Engineer: The target is a universal stress protein from Luteibacter.

Target sequence: MFHHLLVATGSHPRSFRAVCAGLRLAWCTGIPVTILFVVDVSPSGGPASQGSSRDAIAAGERLFARARRIAASLRIGCTCRYGFGSDADSVIAEAMATQDCDLLVLPPPPITKPAAREAGCDV

Starting minibinder sequence: MRFDEVVEAALAAFQGREDGRRIIIRLDPDTEEEVEEVLEEIDRELRNPNLSPERRRILEIRRILALIMLEDFREERR

Computed backbone of the complex, before any changes:
Amino acid sequence: MFHHLLVATGSHPRSFRAVCAGLRLAWCTGIPVTILFVVDVSPSGGPASQGSSRDAIAAGERLFARARRIAASLRIGCTCRYGFGSDADSVIAEAMATQDCDLLVLPPPPITKPAAREAGCDV
Amino acid sequence: MRFDEVVEAALAAFQGREDGRRIIIRLDPDTEEEVEEVLEEIDRELRNPNLSPERRRILEIRRILALIMLEDFREERR
Repeated sequence: MFHHLLVATGSHPRSFRAVCAGLRLAWCTGIPVTILFVVDVSPSGGPASQGSSRDAIAAGERLFARARRIAASLRIGCTCRYGFGSDADSVIAEAMATQDCDLLVLPPPPITKPAAREAGCDV
Repeated sequence: MRFDEVVEAALAAFQGREDGRRIIIRLDPDTEEEVEEVLEEIDRELRNPNLSPERRRILEIRRILALIMLEDFREERR
């Protein structure tokens, strides 16, 4: 029995499809959903990372607004959260634990060479 | 598959299971054709009578998500 769905997303254009699919799954099942916008805060030169975080937050706010409009049209609630870190897998794992989620939906990886073994099914 | 069938399948996949394992699903398909290929693969695997209950549950959740994606792609074409 699943009791909380986490949808990981970010600033990549392909990330929103996971949000849409996750919201509709939550609508179908009645399970609470949290949308996690992952912000990479890897230091790449010090002060520039602060500006990058601000741009990511602005993108996240636009994504959350879109997600909330979809949730409203489906008459469900959703929780929107940011996760900050240099390793997306760690950020997601921490959010899964903090929000007590047991189902995770991930967007496609970035265009960089993802391993085929990252299909996301773990059993 | 009709959308009301997707809703029923989703409800069946979540009822009556006490499983502490977390399930991770990545939405790799990026086109309608890719989603259709994933659905065909999932349906083929689901016909295996020797599937473990855990593998079947994961495949059923993946199938529900793929059907949702397929419907979304088809709506985009209108």

Analyst: Every structure and binding outcome here is inferred by computation, not measured.

Engineer: Tell me what changing the binder's glutamate 76 to glutamine does to predicted affinity.

Analyst: Leaves it about unchanged, so the starting design remains the incumbent. Glu76, in helix 3, forms a salt bridge with target Arg17, while neutral glutamine finds no lasting partner. Binder Pro29 gains a backbone hydrogen bond to that arginine and binder Phe14 meets target Met1, which may offset the loss.

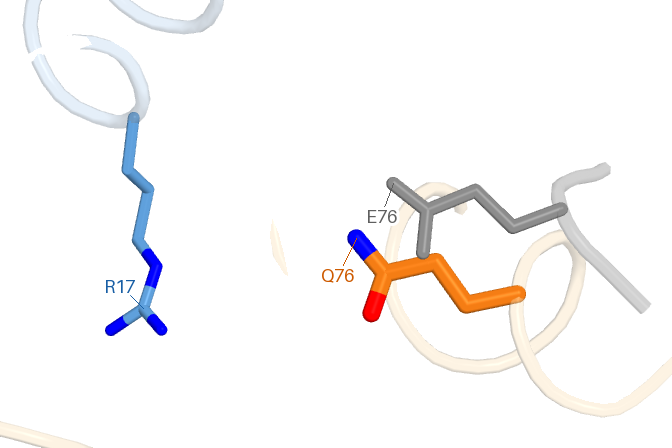
Glutamate 76 to glutamine beside target Arg17, with the old side chain gray, the new one orange and the target blue. Dashes in these pictures mark polar contacts in a single prediction; the text counts only contacts that most of the models share.

Engineer: Evaluate alanine 10 to isoleucine together with glutamate 71 to tryptophan.

Analyst: No discernible effect on computed affinity, and neither is kept. In helix 1, Ile10 rests against target Leu25 and Cys28, which alanine only grazes. In helix 3, Trp71 lies against target Arg24. Binder Val7 loses target Cys28, however, so the added bulk may partly trade one contact for another.

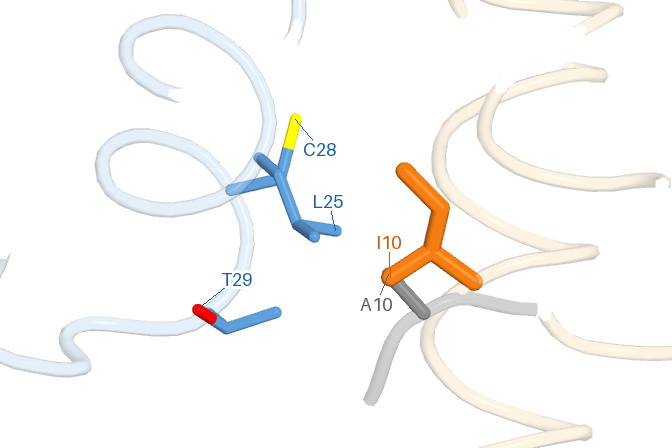
Alanine 10 to isoleucine, with target Leu25, Cys28 and Thr29.

Engineer: Does isoleucine 61 to phenylalanine leave binding better or worse than the incumbent's?

Analyst: Worse, by prediction, so it is dropped. Ile61, in helix 3, touches target Phe2. With phenylalanine there, the binder cannot be placed reliably. The ring may be too large for the space, but there are no dependable contacts to confirm that.

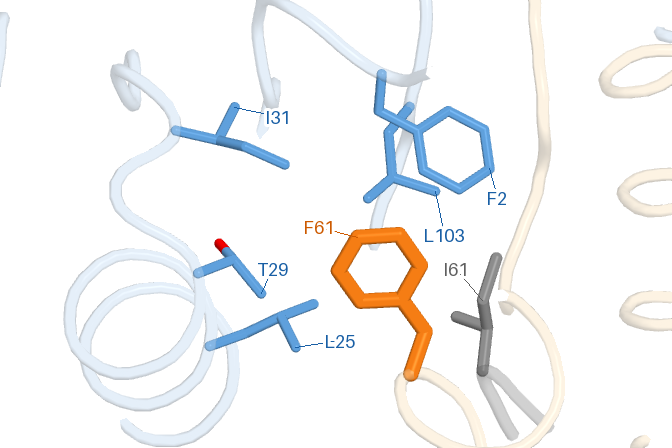
Isoleucine 61 to phenylalanine, with target Phe2, Leu25, Thr29, Ile31 and Leu103.

Engineer: What do arginine 22 to lysine, aspartate 30 to glutamate and arginine 78 to glutamine do to affinity?

Analyst: They raise predicted affinity, and all three loop mutations enter the incumbent. Lys22 still touches target Met96 but gives up arginine's contact with Asp102 and hydrogen bond to the Cys101 backbone. Glu30 preserves the salt bridge to target Arg14 with a longer reach, and position 78 has no stable contact either way. Binder Met69 gains target Ala21, while binder Leu27 loses target Ala18 and Val105. These contacts don't explain the gain, and no single mutation can be credited.

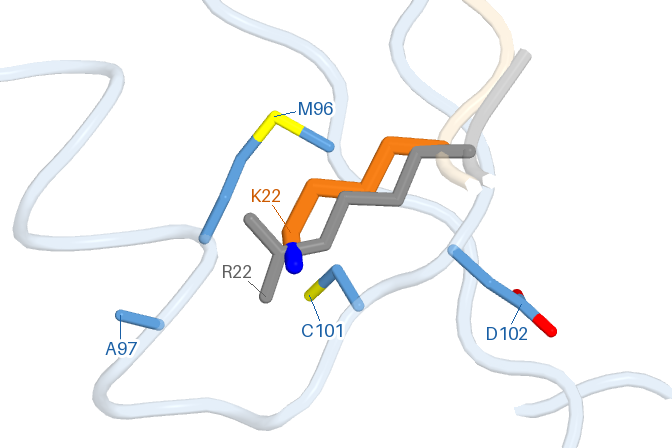
Arginine 22 to lysine, with target Met96, Ala97, Cys101 and Asp102.

Engineer: Evaluate the effect of lysine 22 to proline.

Analyst: Modelled affinity is about the same, so lysine stays. Proline keeps the contact with target Met96 and adds Asp102, while the binder's Arg17 settles against target Met1, Phe2 and Asp102. The loop seems to tolerate a rigid residue without profiting from it.

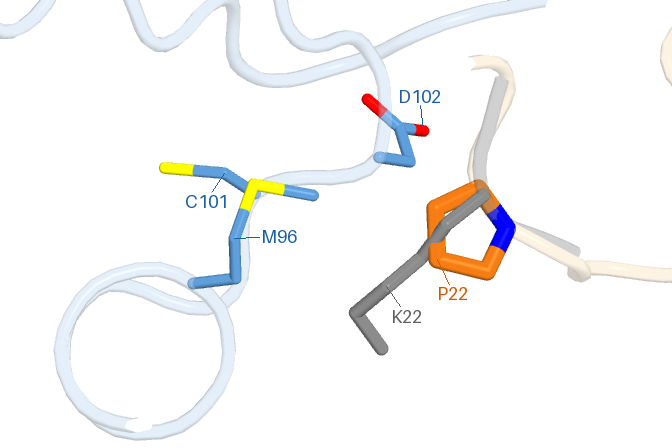
Lysine 22 to proline, with target Met96, Cys101 and Asp102.

Engineer: Is binding better or worse with phenylalanine 14 to methionine?

Analyst: Neither; predicted binding looks about equal, and Phe14 stays. From helix 1, its ring touches target Leu25, Thr29, Ile31 and Leu103. Methionine keeps Thr29 and Leu103 and trades the others for Phe2, so a flexible hydrophobic chain apparently serves as well.

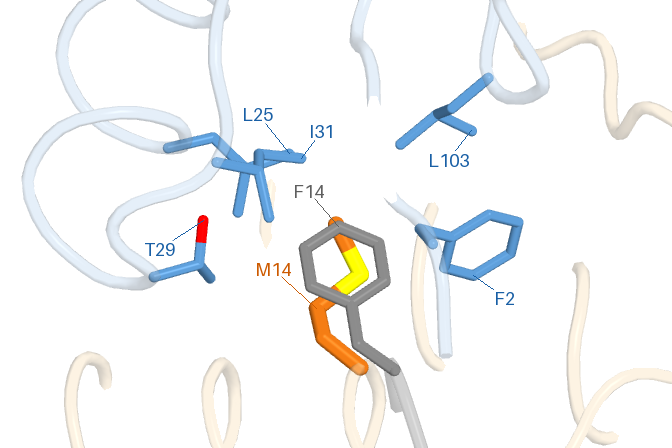
Phenylalanine 14 to methionine, with target Phe2, Leu25, Thr29, Ile31 and Leu103.

Engineer: Tell me what isoleucine 24 to valine, leucine 27 to tyrosine and proline 29 to leucine do to expected affinity.

Analyst: They lower it, and the incumbent stands. In strand 1, Val24 keeps target Leu104 and exchanges Asp122 for Leu106. In the following loop, Tyr27 retains the backbone hydrogen bond to target Leu106 and adds contacts with Arg17, Ala18 and Ala21, while Leu29 loses proline's light touch on target Arg17. The binder shifts, and its Leu65 and Met69 lose contacts, so the new packing may come at helix 3's expense.

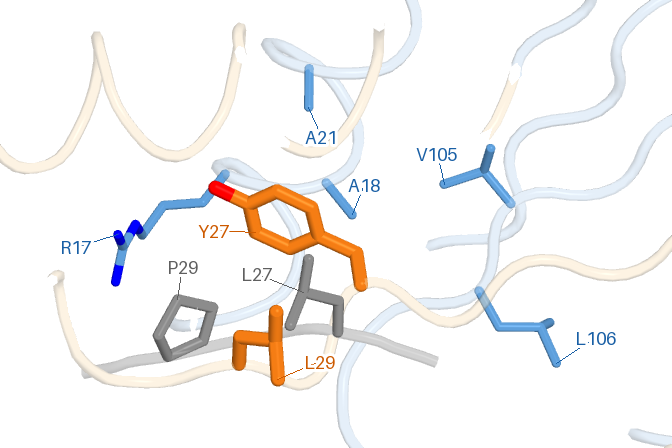
Leucine 27 to tyrosine and proline 29 to leucine, with target Arg17, Ala18, Ala21, Val105 and Leu106.

Engineer: Evaluate isoleucine 61 to leucine, methionine 69 to phenylalanine and glutamate 76 to leucine.

Analyst: Predicted affinity falls sharply, so none is kept. In the incumbent's helix 3, Ile61 meets target Leu103, Met69 lies against target Arg17 and Ala21, and Glu76 pairs with that arginine. The variant has no trustworthy placement. Reshaping two hydrophobic contacts while removing a charge could disturb the whole helix, but this trial cannot apportion blame.

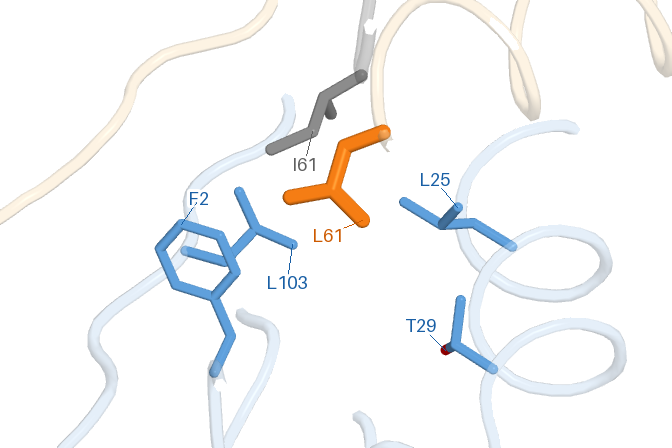
Isoleucine 61 to leucine, with target Phe2, Leu25, Thr29 and Leu103.

Engineer: Do alanine 10 to isoleucine and isoleucine 61 to methionine leave binding better or worse?

Analyst: Far worse, as modelled, and both are discarded. Ala10 skims target Leu25, Cys28 and Thr29, and Ile61 touches target Leu103, but the variant finds no convincing bound arrangement. Since Ile10 is tolerated in an earlier pairing, suspicion falls on the unbranched, flexible Met61.

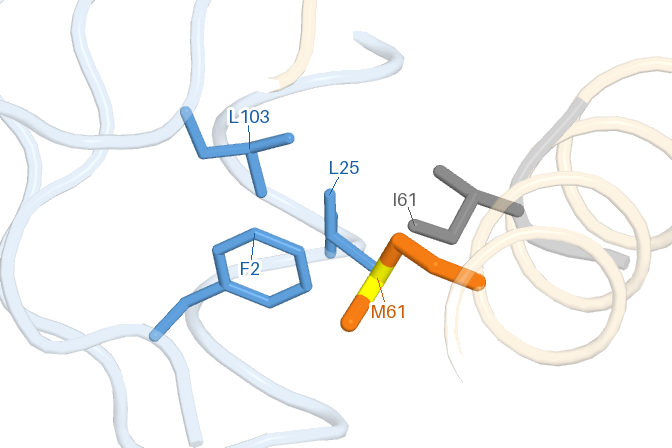
Isoleucine 61 to methionine, with target Phe2, Leu25 and Leu103.

Engineer: What do isoleucine 58 to phenylalanine, leucine 59 to valine and glutamate 76 to leucine do to computed affinity?

Analyst: They lower it, so helix 3 stays as it is. Positions 58 and 59 make no persistent target contact before or after. Leu76 cannot form the salt bridge to target Arg17. Binder Met69 loses target Ala21, while binder Leu27 regains target Ala18. Glutamine 76 loses the same bridge harmlessly, so the cause may instead be leucine's hydrophobicity or altered packing within the binder.

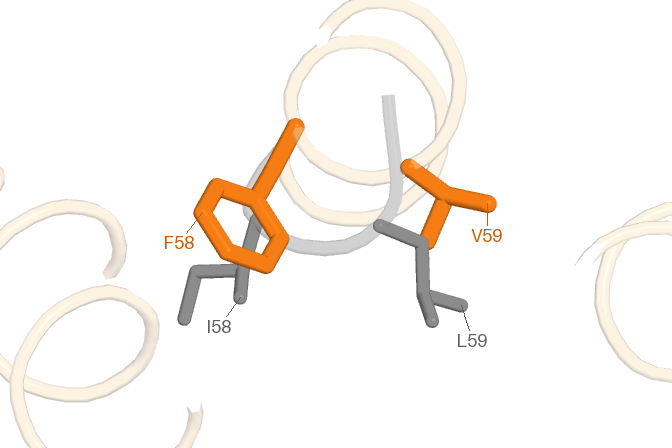
Isoleucine 58 to phenylalanine and leucine 59 to valine, with the old binder overlaid on the new pose and no target residue near enough to draw.

Engineer: Evaluate the effect of aspartate 72 to methionine.

Analyst: Predicted affinity increases greatly, making this the incumbent. Asp72, in helix 3, forms a salt bridge with target Arg24. Methionine instead lies across target Arg17, Cys20, Ala21 and Arg24. The two small residues and the arginines' carbon stems plausibly make a nonpolar hollow that suits it better than a short acid. The binder shifts, gaining contacts through its Leu27 and Ile61 and shedding some along helix 1.

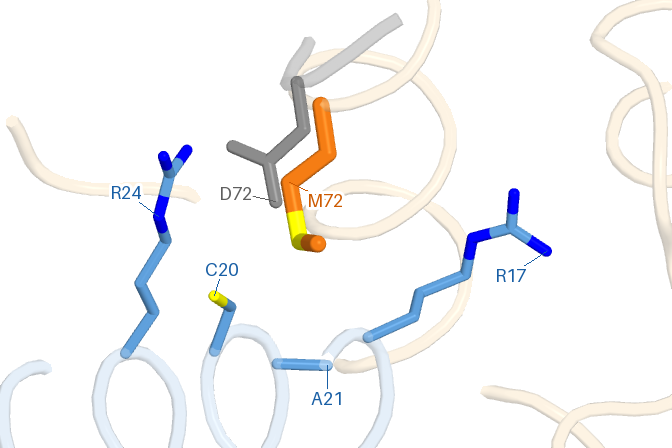
Aspartate 72 to methionine, with target Arg17, Cys20, Ala21 and Arg24.

Engineer: Is binding better or worse with isoleucine 23 to alanine?

Analyst: Better, by prediction, and Ala23 is carried forward. This strand residue loses its contact with target Leu103 but keeps Phe2 and the backbone hydrogen bonds to Asp102 and Leu104. The binder moves, so the smaller side chain may let it seat more comfortably, though the contacts alone don't show why.

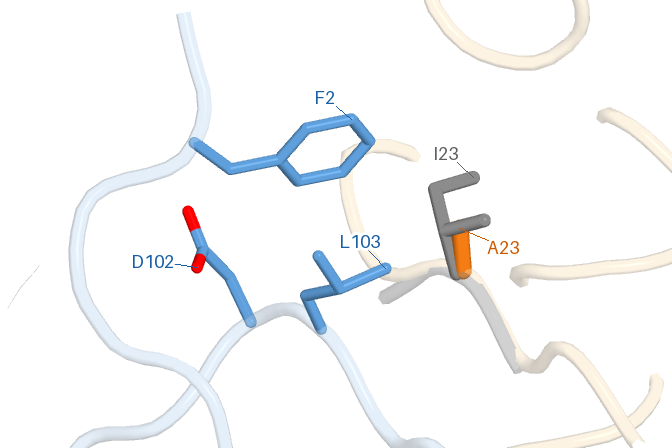
Isoleucine 23 to alanine, with target Phe2, Asp102 and Leu103.

Engineer: Tell me what lysine 22 to serine and leucine 65 to arginine do to modelled affinity.

Analyst: They lower it steeply, and neither is kept. Ser22 touches target Asp102, as lysine now does. Leu65, in helix 3, sits against target Ala21 and Leu25, whereas arginine holds no stable contact and the binder docks differently. A charge facing that nonpolar patch is the likelier culprit, although it isn't tested alone.

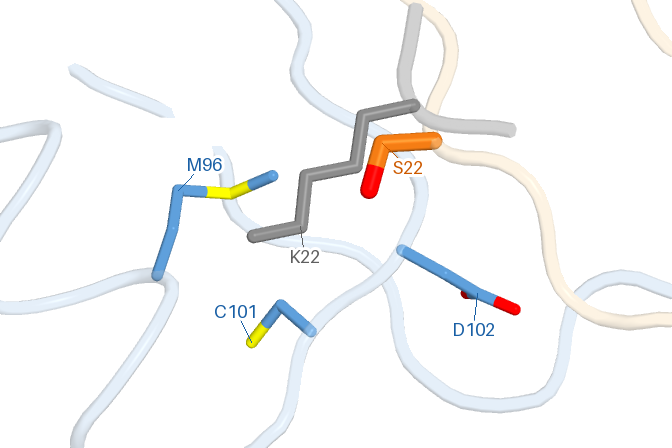
Lysine 22 to serine, with target Met96, Cys101 and Asp102.

Engineer: Evaluate isoleucine 61 to glutamine.

Analyst: Expected affinity decreases greatly, so Ile61 stays. It now nestles among target Phe2, Leu25 and Leu103, and with glutamine no reliable complex emerges. An amide buried there would probably give up water without finding hydrogen-bond partners.

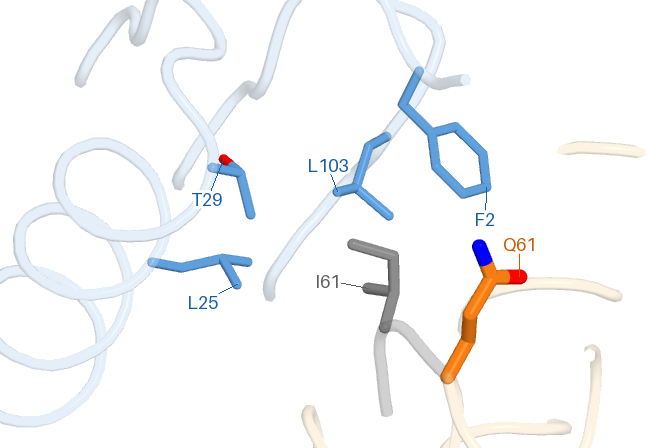
Isoleucine 61 to glutamine, overlaid on the earlier design's pose, with target Phe2, Leu25, Thr29 and Leu103.

Engineer: Does leucine 27 to methionine leave binding better or worse?

Analyst: Neither; computed binding is about equal, and Leu27 remains. Methionine keeps this loop's contacts with target Ala18 and Val105 and its backbone hydrogen bond to Leu106, and also reaches target Arg17 and Ala21. The binder shifts and its Arg26 leaves target Pro108, perhaps cancelling any benefit.

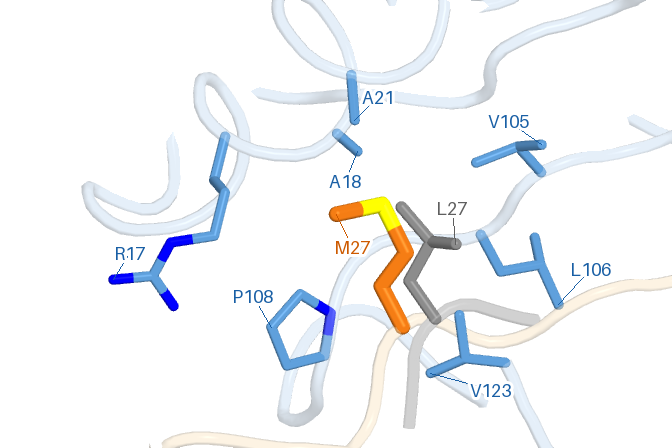
Leucine 27 to methionine, with target Arg17, Ala18, Ala21, Val105, Leu106, Pro108 and Val123.

Engineer: What does isoleucine 61 to leucine do to affinity on its own?

Analyst: Lowers it greatly in the prediction, so it is rejected. Leucine keeps target Phe2 and Leu103 but loses Leu25. As the binder shifts, helix 1 gains contacts and its Arg26 loses target Pro108. Leucine and isoleucine match in size, so this site appears to need isoleucine's branching close to the backbone, which phenylalanine, methionine and glutamine also lack.

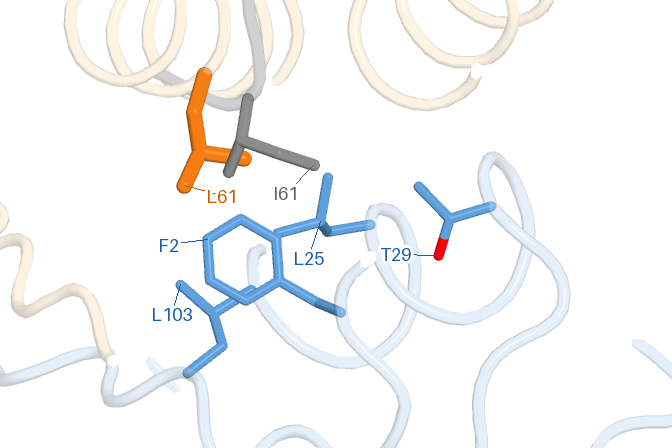
Isoleucine 61 to leucine, with target Phe2, Leu25, Thr29 and Leu103.

Engineer: Evaluate arginine 21 to alanine, arginine 57 to asparagine and glutamate 75 to glutamine.

Analyst: Predicted affinity decreases, and the incumbent holds. Loop position 21 only brushes target Phe2 and Asp102 either way. In helix 3, Asn57 scarcely reaches target Met1 and Phe2, where arginine rests, and Gln75 loses a salt bridge to target Arg24. The binder shifts, and its Ile25 leaves target Leu103. Any of these losses could contribute.

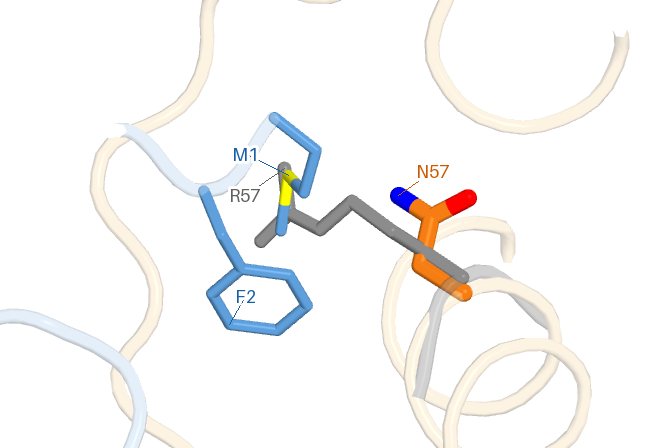
Arginine 57 to asparagine, with target Met1 and Phe2.

Engineer: Is binding better or worse with the binder's methionine 1 to leucine, alanine 23 to lysine and arginine 26 to isoleucine?

Analyst: Worse, as computed, so none is kept. Position 1 has no regular target contact in either form. On the strand, Lys23 keeps alanine's contacts and adds target Asp122, while Ile26 holds target Leu106 but loses Pro108 and Pro109. The binder moves, and its Ile61 loses target Leu103. Renewed bulk at 23 or shorter reach at 26 could be responsible.

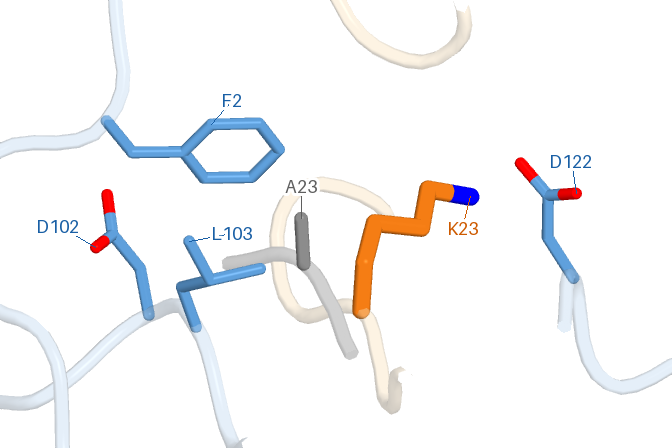
Alanine 23 to lysine, with target Phe2, Asp102, Leu103 and Asp122.

Engineer: Tell me what aspartate 28 to asparagine and arginine 57 to alanine do to predicted affinity.

Analyst: They raise it, and both join the incumbent. Loop residue Asp28 only grazes target Pro108 and Pro109, whereas asparagine hydrogen-bonds to the target's Gly120 backbone and touches Cys121 and Asp122. Removing a negative charge may ease the approach to that aspartate. Ala57 gives up target Met1 and Phe2. The binder shifts, with helix 1 gaining target Cys28 and Thr29, while its Ile25 loses target Leu103 and its Met72 loses target Arg24. The two mutations' contributions cannot be separated.

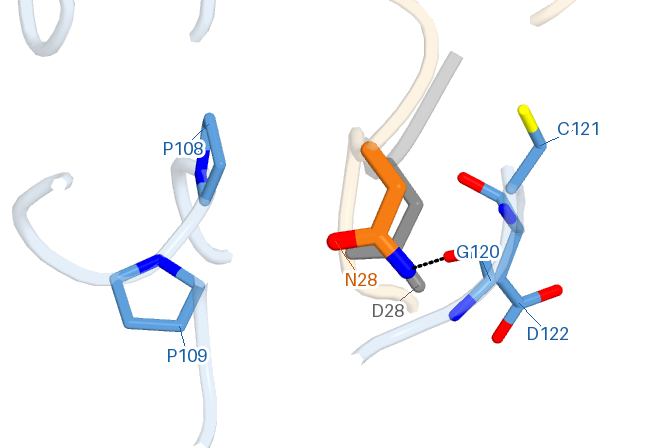
Aspartate 28 to asparagine, with target Pro108, Pro109, Gly120, Cys121 and Asp122.

Engineer: Which design is best overall?

Analyst: This incumbent, which has a confidently modelled interface and is predicted to bind far better than the start. It carries Lys22, Ala23, Asn28, Glu30, Ala57, Met72 and Gln78.

Final sequence: MRFDEVVEAALAAFQGREDGRKAIIRLNPETEEEVEEVLEEIDRELRNPNLSPERRAILEIRRILALIMLEMFREERQ

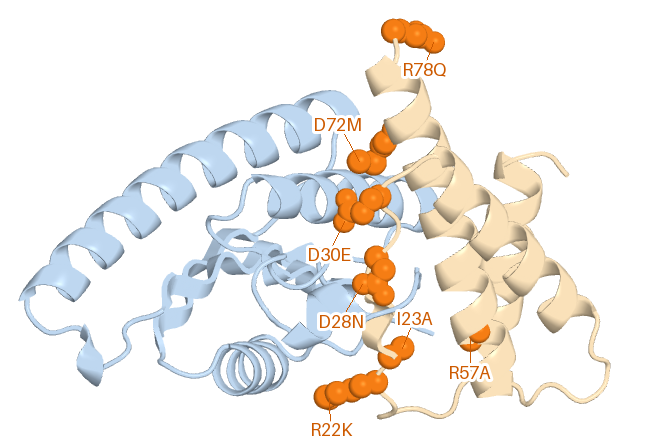
The whole final complex, with the target pale blue, the binder pale orange and side chains that differ from the start as orange spheres.

Engineer: What does this target want from a binder?

Analyst: The predictions favor backbone pairing of binder residues 23, 25 and 27 with target Asp102, Leu104 and Leu106, with small alanine preferred over isoleucine at 23. Alongside that, they favor a hydrophobic face on helix 3: Ile61 against target Phe2, Leu25 and Leu103, Leu65 and Ile68 over target Ala21 and Leu25, and methionine rather than aspartate at 72, by target Cys20 and Ala21. In helix 1, position 14 accepts phenylalanine or methionine.

Around that core, the favored design places Arg26 on target Pro108 and Pro109, neutral Asn28 by target Asp122, and Glu30 and Glu75 opposite target arginines, though the evidence for these comes from combined mutations. The predictions argue against replacing Ile61, even with leucine, and less directly against putting a charge at 65. They give no general reward for extra contacts, since methionine at 27 touches more of the target with no gain in expected affinity.